The target was small, acid-soluble spore protein I from Paenibacillaceae: MPIQLTLRQAIMQRMKGKSEEELKEVINDSIGGQEQVLPGLGVLFEVIWENGNPELHEQLVHTLEEHLK

The starting binder was an antibody Fv: VH: QVQLQESGPGLVKPSETLSLTCTVSGGSVSGYFWSWIRQPPGKGLEWIGYILDSGRISYNPSLKSRVTISVDTAKNQFSLNLNSVTAADTAVYYCARDNGKATPHEYFPAHLGVWGQGTPVTVSS VL: DIVMTQSPLSLPVTPGEPASMSCRSSQSLGNPLVIIVYDWYLQKPGQSPQLLIYLDSYRASGVSDRFSGSGSGTNFTLKISRVEAEDVGVYYCMQKTLYTFTFGPGTKVDIK

Backbone model:
């Protein structure tokens, strides 16, 4: 079978080892930017969700609800 | 192993539709991405578009308004229609299979590993 | 729109010696969340293209280890460690995103 890279794998490989400041810079540079960044932002959101606690989940959902009205 | 063969008319009149078919043997059209590529005489390769039999399609933006790619799983074929052709559409047309197995949510294109022999198409009066 | 360049466009080679060619994309280097990968294809005279390198640096099945691919960002290189007469043809890089593929203009390799 040929080597095949998933979106999640590609994003994780490119983001591996980035510092908190570097991660913030990538996210900030992506906001309001090219549509092509949106799948990658989705992968990052998934990482945050899967590794966050219930308090973080509530904060995230509350923020979304407030701005999707 | 998987083999691809392009077929269709070699001569098409300007303003008409170019229609080509790629017949797949030794494997199934299902679960793979299939591409059309062309090469004008003496020039480089140009990717036209791809299709996954479950419905995901992408076209070269420069051709998007004139191109339709489709799959016929019952005949194990995929096809290219290019509308409103001009002399600039004269080329050898290739079909190719992406070797990556597609999944609905995780697909990242792998590479064009299997190619047809190519079929020349001339657009002329 | 993505503009691809390849350098050189014409590469005369001597059998037994190394050769190198490059591929560059106008796509922005800045954002790591924009996933871009590169393939290399060889079209020998009178033949259909064939895959040499995919995902920047992996050799396709059956491709000689004389071929290697490398690079980062928007600049990618194909190297042939020792050129053979059978290596004559046009080498195309192809940039792939999630949505579109774009070929470079090709590097024509000929024996001097």
């Amino acid at each position: 079978m040929p080597i095949q890279l998933t979106l999640r794998q590609a994003i994780m490989q490119r983001m591996k080892g980035k510092s908190e400041e570097e991660l913030k810079e990538v996210i900030n540079d992506s906001i309001g930017g090219q549509e092509q960044v949106l799948p990658g932002l989705g992968v990052l959101f998934e990482v945050i969700w899967e590794n966050g606690n219930p308090e973080l989940h509530e904060q995230l959902v509350h923020t979304l609800e407030e701005h999707l009205k | 192993q998987v083999q691809l063969q392009e077929s269709g008319p070699g001569l098409v009149k300007p303003s008409e539709t170019l229609s080509l078919t790629c017949t797949v043997s030794g494997g199934s059209v299902s679960g793979y991405f299939w591409s059309w590529i062309r090469q004008p005489p003496g020039k480089g390769l140009e990717w036209i578009g791809y299709i996954l039999d479950s419905g995901r399609i992408s076209y070269n933006p420069s051709l998007k308004s004139r191109v339709t790619i489709s799959v016929d799983t019952a005949k194990n074929q995929f096809s290219l229609n290019l509308n409103s052709v001009t002399a600039a559409d004269t080329a050898v047309y290739y079909c190719a299979r992406d070797n990556g197995k597609a999944t609905p949510h995780e697909y990242f294109p792998a590479h064009l590993g299997v190619w047809g022999q190519g079929t020349p198409v001339t657009v002329s009066s | 729109d993505i503009v691809m360049t390849q350098s050189p466009l014409s590469l005369p080679v001597t059998p037994g010696e190394p050769a190198s060619m490059s591929c560059r994309s106008s796509q922005s280097l800045g954002n790591p969340l924009v996933i871009i990968v590169y393939d290399w294809y060889l079209q020998k005279p009178g033949q259909s293209p064939q895959l040499l390198i995919y995902l920047d640096s992996y050799r396709a099945s059956g491709v000689s280890d004389r071929f290697s691919g490398s690079g980062s960002g928007t600049n990618f290189t194909l190297k042939i460690s020792r050129v053979e007469a059978e290596d004559v043809g046009v080498y195309y890089c192809m940039q792939k995103t999630l949505y579109t593929f774009t070929f470079g203009p090709g590097t024509k390799v000929d024996i001097k």

The site combined the target's N-terminal stretch, P2 to T6, with helical surface that included L7 to M15, V26, S30 and Q36 to L44. The light chain (LC) met the helices mainly through CDR-L1, while CDR-H3 of the heavy chain (HC) lay near the N-terminus. Numbering runs sequentially along each chain, and residues without an HC or LC label belong to the target. All structures and changes in binding here were computed, not measured.

The first variant was HC F108L + LC L98M + LC Y99D. HC F108 grazed target Q4 and L5, LC L98 rested against P39, and LC Y99 brushed the same proline. It ranked far lower than the start and could not be placed reliably on the target. A charge near the nonpolar P39 may have been costly.

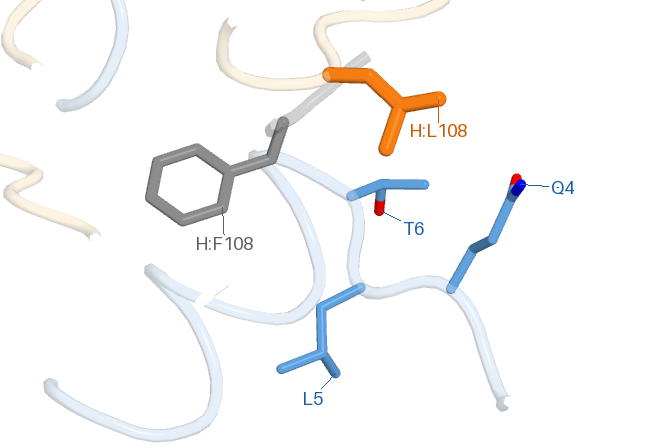
HC F108L near target Q4, L5 and T6, with the old side chain gray, the new one orange and target residues blue. Dashes in these pictures mark polar contacts in a single prediction; the text follows the consensus of the predictions, so the two can differ.

HC G100H + HC F108W + LC I35W enlarged two residues that skimmed target Q4, and an isoleucine nestled against A10, I11 and R14. Predicted affinity decreased sharply, with no dependable binding mode. Three bigger side chains may have been more than the site could hold.

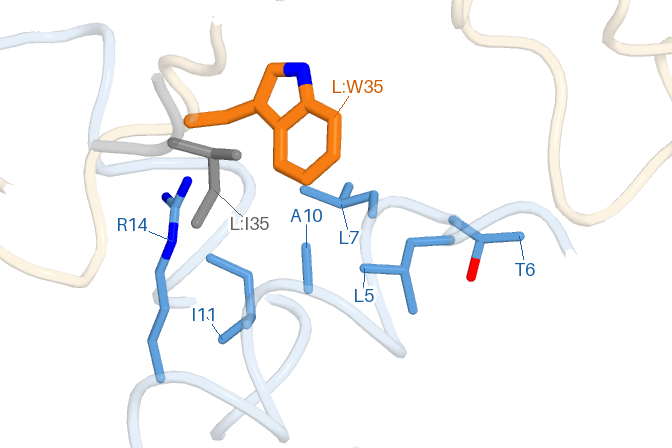
LC I35W beside target A10, I11 and R14.

HC G100S + HC E106Q + HC F108E changed the same two lightly engaged HC positions, plus a glutamate lying against target T6. This was predicted to be very harmful. The pose became uncertain, leaving no contacts to explain the loss.

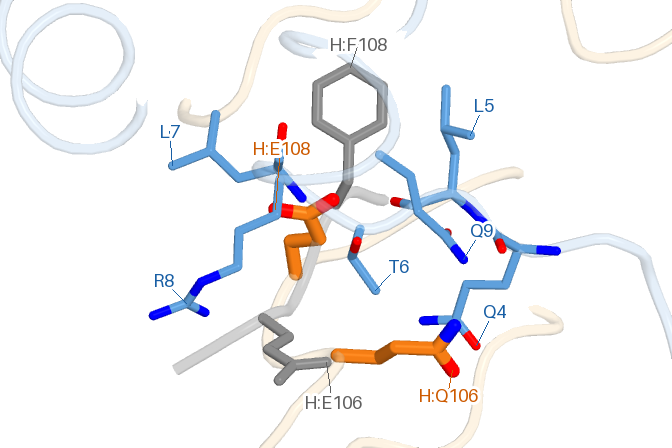
HC F108E and HC E106Q laid onto the earlier pose, near target Q4 to Q9.

HC E106D + LC V34I + LC Y99F altered residues touching target T6, Q36 and, faintly, P39, respectively. The variant ranked higher and became the running best. HC D106 kept T6, and LC F99 settled against Q36. LC I34 retained Q36, made a backbone hydrogen bond to R14 and picked up V37, which LC L33 gave up. Its extra carbon plausibly improved the fit, though the three mutations share the credit.

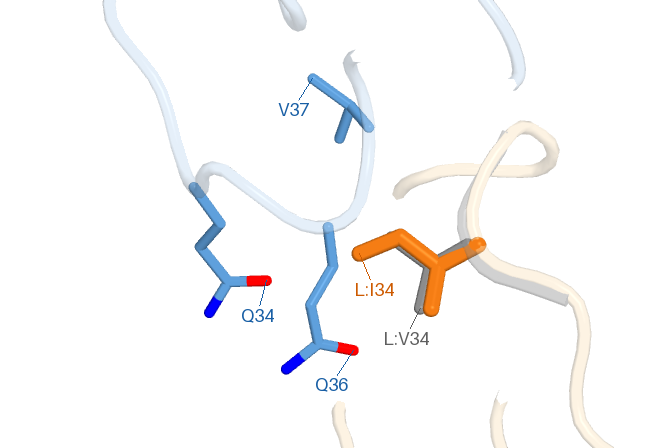
LC V34I beside target Q34, Q36 and V37.

Next came HC K101Y + LC L55M + LC Y58E + LC T97Y. The backbone of HC K101 hydrogen-bonded to target Q4, LC L55 and LC Y58 covered I3, LC L55 also met L5, and LC T97 grazed Q36. The set was predicted to impair binding severely, and no trustworthy complex emerged. Glutamate would be a poor cover for the greasy I3.

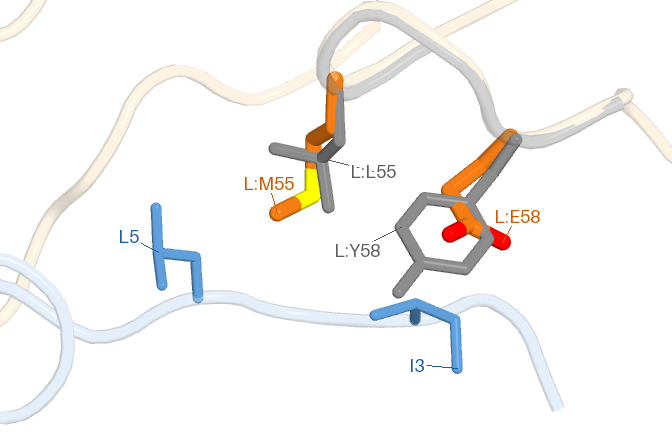
LC L55M and LC Y58E laid onto the earlier pose, near target I3 and L5.

In LC N31K + LC I34L + LC T97Q, the original asparagine hydrogen-bonded to target S30 and touched V37, the isoleucine held R14, Q36 and V37, and the threonine skimmed Q36. Predicted affinity fell steeply. LC K31 bonded to the D29 backbone instead, LC L34 kept only glancing contacts, and LC Q97 had no lasting ones. LC I35 also lost R14 and HC D106 lost T6, suggesting a broadly loosened fit.

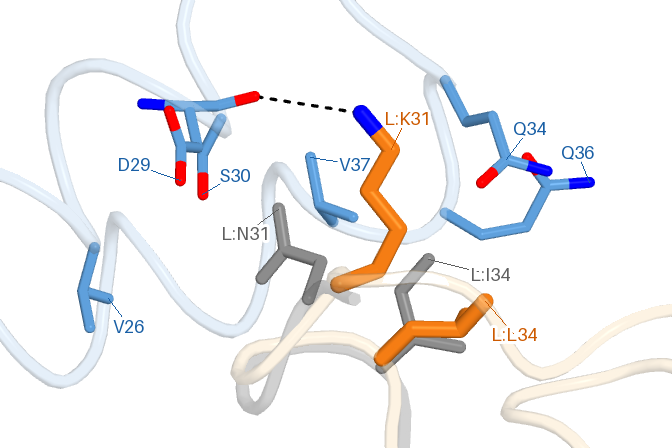
LC I34L and LC N31K near target D29, S30, Q36 and V37.

LC N31P + LC I35F + LC Y54F + LC F99L replaced side chains engaging target S30, the A10/I11/R14 patch, P2 and I3, and Q36, respectively. It ranked far below the running best, with its placement unresolved. Proline and phenylalanine lack the groups that could bond to S30 and the I3 backbone, which may have mattered.

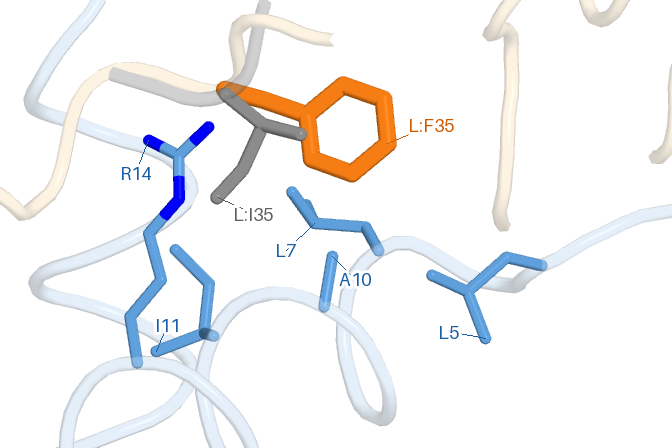
LC I35F near target A10, I11 and R14.

HC F108V + HC H111G + LC F99Y involved slight contacts with target L5 and with P2 and I3, and a firmer one with Q36. The combination was predicted to be harmless but no better, and was set aside. HC V108 lay against L5 and paired with its backbone, HC G111 made no stable contact, and LC Y99 kept Q36. Small gains and losses may have cancelled.

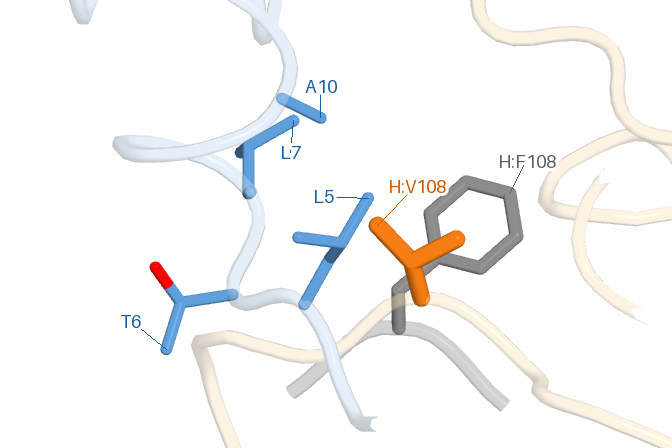
HC F108V beside target L5, T6, L7 and A10.

LC N31Y + LC Y54H + LC L55N changed the partner of target S30 and two residues holding I3, one through a hydrogen bond to its backbone. The prediction was for much weaker binding. LC Y31 touched G33 and V37 but lost the S30 bond, and LC H54 hardly reached I3. LC N55 bonded to the I3 backbone and LC T97 to Q36, while HC K101 lost Q4. The new bonds apparently could not replace the old ones and the nonpolar cover on I3.

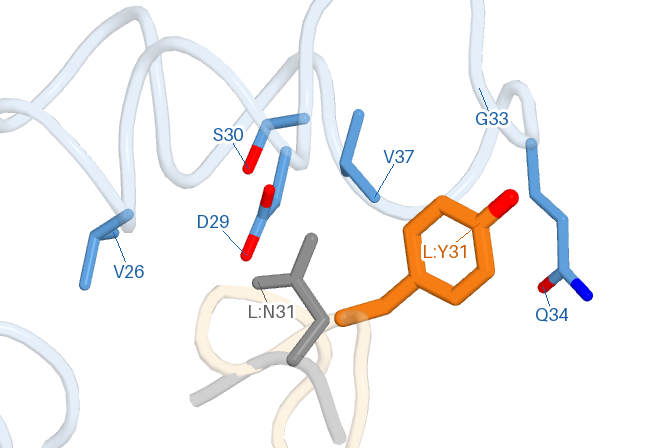
LC N31Y near target S30, G33 and V37.

Of the residues changed in HC G55E + LC K96Q + LC T97N, only the threonine reached the target, grazing Q36. Predicted affinity was essentially unchanged, so the running best stood. The new residues stayed just as peripheral, which probably explains the tolerance, although HC F108 gained contacts with L5, T6 and L7.

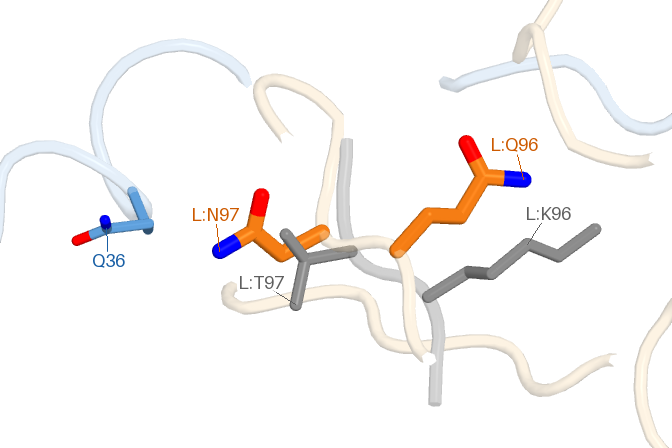
LC T97N and LC K96Q with target Q36.

HC T103K + HC F108V + HC P109F reworked CDR-H3, where the phenylalanine brushed target L5 and the other two had no lasting contact. This was predicted to improve binding and became the running best. HC F109 lay against L5 and paired with its backbone, HC Y107 did likewise with L7, and HC V108 met T6. HC N99 regained P2, while HC K103 stayed clear of the target. Proline has no backbone NH, so replacing it may have let the loop pair like a β-strand.

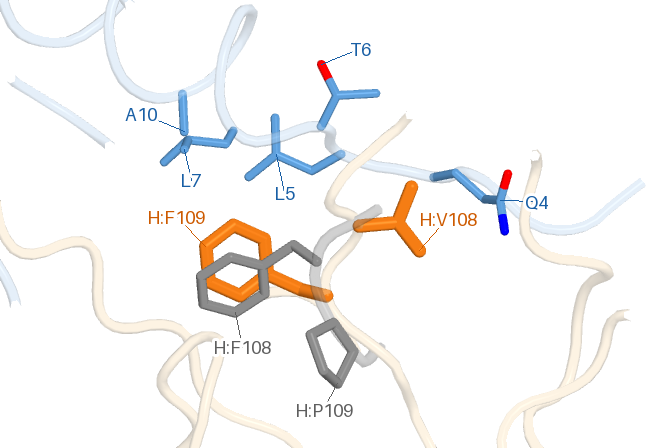
HC F108V and HC P109F along target Q4 to L7.

HC D106E + HC V108L + HC F109H + LC L33E altered three residues lining target L5 and T6, and a leucine surrounded by I11, M15, V26, G40, L41 and L44. It was predicted to be strongly harmful and yielded no convincing pose. Burying a carboxylate in that hydrophobic pocket was the likeliest problem.

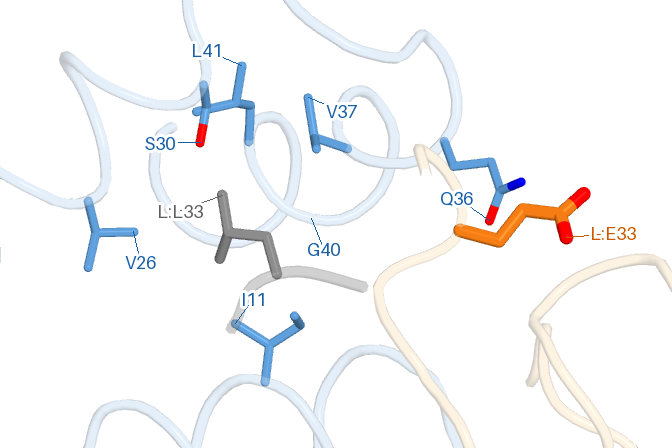
LC L33E laid onto the earlier pose, among target I11, V26, G40 and L41.

HC N99K + HC Y107F + LC L33V + LC F99L changed the pocket leucine along with residues touching target P2, L7 and, lightly, P39. The variant ranked much lower. HC F107 preserved the L7 contacts, but HC K99 only skimmed P2 and LC L99 lost touch. LC V33 reached just V37 and G40, so valine was probably too short to fill the pocket.

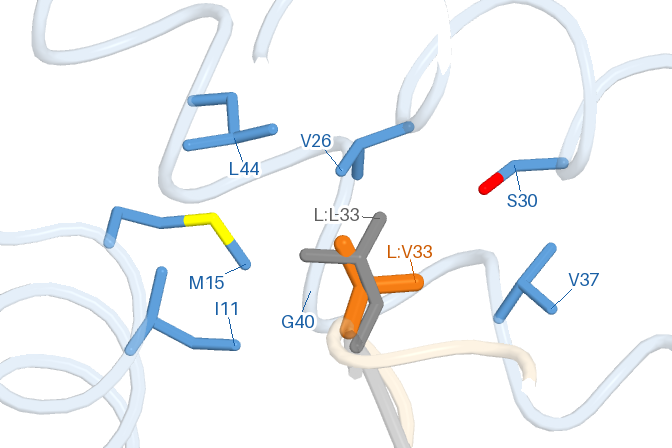
LC L33V with target I11, M15, V26, V37, G40 and L44.

In HC D53Y + HC H105G + HC Y107F + HC H111G, the aspartate had no stable contact, HC H105 grazed target R8, the tyrosine paired with L7, and HC H111 brushed P2 and I3. Predicted affinity increased, giving a new running best. The HC G105 backbone bonded to R8, and HC D106 gained contact with R8 and hydrogen bonds to the L7 and R8 backbone. HC F107 kept its backbone pairing but lay less closely against L7. HC N99 lost P2, and HC Y53 and HC G111 made no lasting contacts. Glycine's flexibility may have let the loop settle around R8.

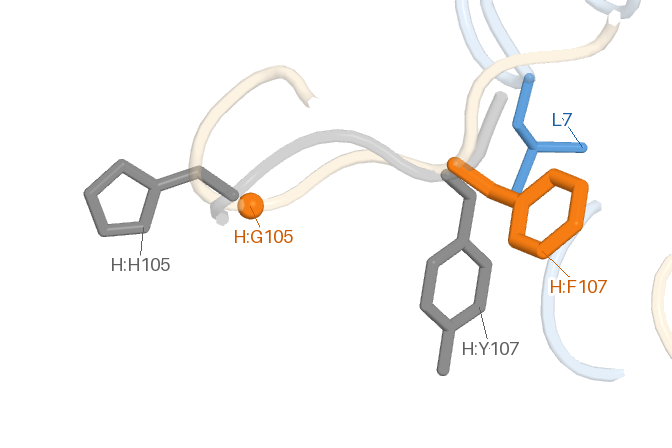
HC Y107F and HC H105G near target L7.

LC L33S + LC I34L + LC L55T replaced the pocket leucine, its neighbour on target R14, Q36 and V37, and the leucine spanning I3 to L5. These mutations were predicted to impair binding greatly, and the complex could not be modelled with confidence. Small polar side chains would presumably leave both hydrophobic patches poorly covered.

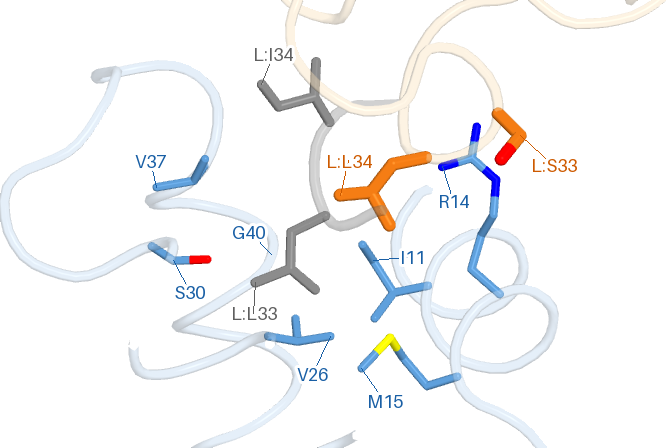
LC L33S and LC I34L laid onto the earlier pose, near target I11, R14, M15 and V37.

HC A110W + LC P32S + LC Y58M changed an alanine grazing target I3 and Q4, a proline against M15 and V26, and a tyrosine on I3. It ranked far lower. HC W110 spread over P2 to Q4 and bonded to the I3 backbone, and LC M58 kept I3. LC S32 retained its backbone bond to R14 but lost M15 and V26. HC D106 lost T6 and its bonds to L7 and R8, perhaps because tryptophan displaced the loop.

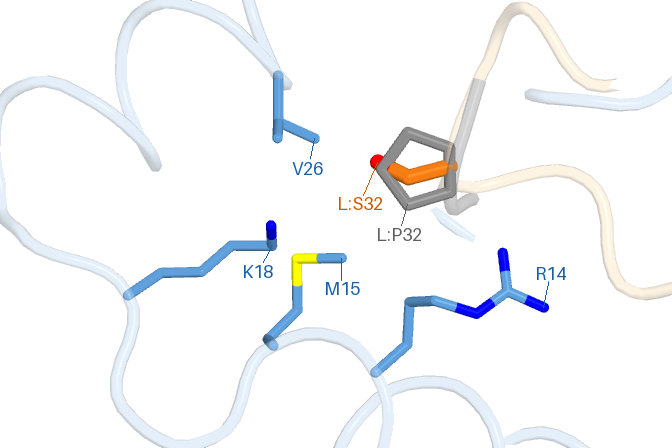
LC P32S near target R14, M15, K18 and V26.

The best design overall carried HC D53Y + T103K + H105G + E106D + Y107F + F108V + P109F + H111G and LC V34I + Y99F. It ranked far higher than the start, with a confidently predicted interface: VH: QVQLQESGPGLVKPSETLSLTCTVSGGSVSGYFWSWIRQPPGKGLEWIGYILYSGRISYNPSLKSRVTISVDTAKNQFSLNLNSVTAADTAVYYCARDNGKAKPGDFVFAGLGVWGQGTPVTVSS VL: DIVMTQSPLSLPVTPGEPASMSCRSSQSLGNPLIIIVYDWYLQKPGQSPQLLIYLDSYRASGVSDRFSGSGSGTNFTLKISRVEAEDVGVYYCMQKTLFTFTFGPGTKVDIK

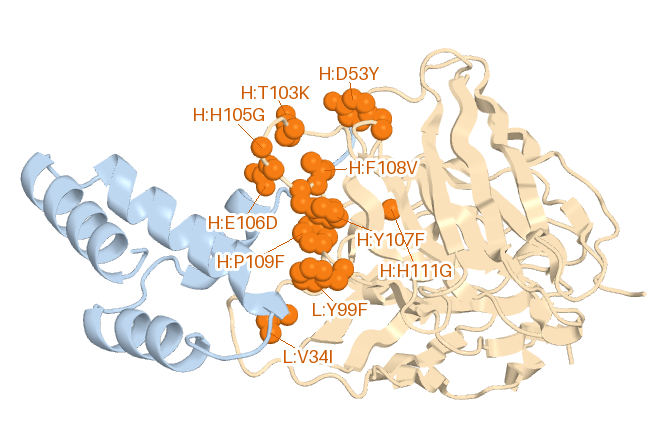
The final complex, with the target pale blue, the binder pale orange and side chains that differ from the start as orange spheres.

No mutation was tested alone, so the lessons are inferences. On the helices, the predictions favor leucine at LC 33, filling the pocket formed by target I11, M15, V26, G40, L41 and L44. Around it, they favor asparagine at LC 31 for S30, proline at LC 32 for M15 and V26, and isoleucines at LC 34 and LC 35 on either side of R14. LC L98 against L7 and P39, and an aromatic ring at LC 99 against Q36, complete this surface.

Along the N-terminal stretch, they favor backbone pairing from HC 107 and HC 109 to target L7 and L5, with valine between them and no proline at HC 109. Glycine at HC 105 and aspartate at HC 106 suit R8, which formed a salt bridge with that aspartate in the final model. Target I3 is best covered by LC Y54, LC L55 and LC Y58. The changes to avoid are shorter or charged residues at LC 33, polar replacements over I3, loss of the S30 hydrogen bond, and added bulk at LC 35 or HC 110.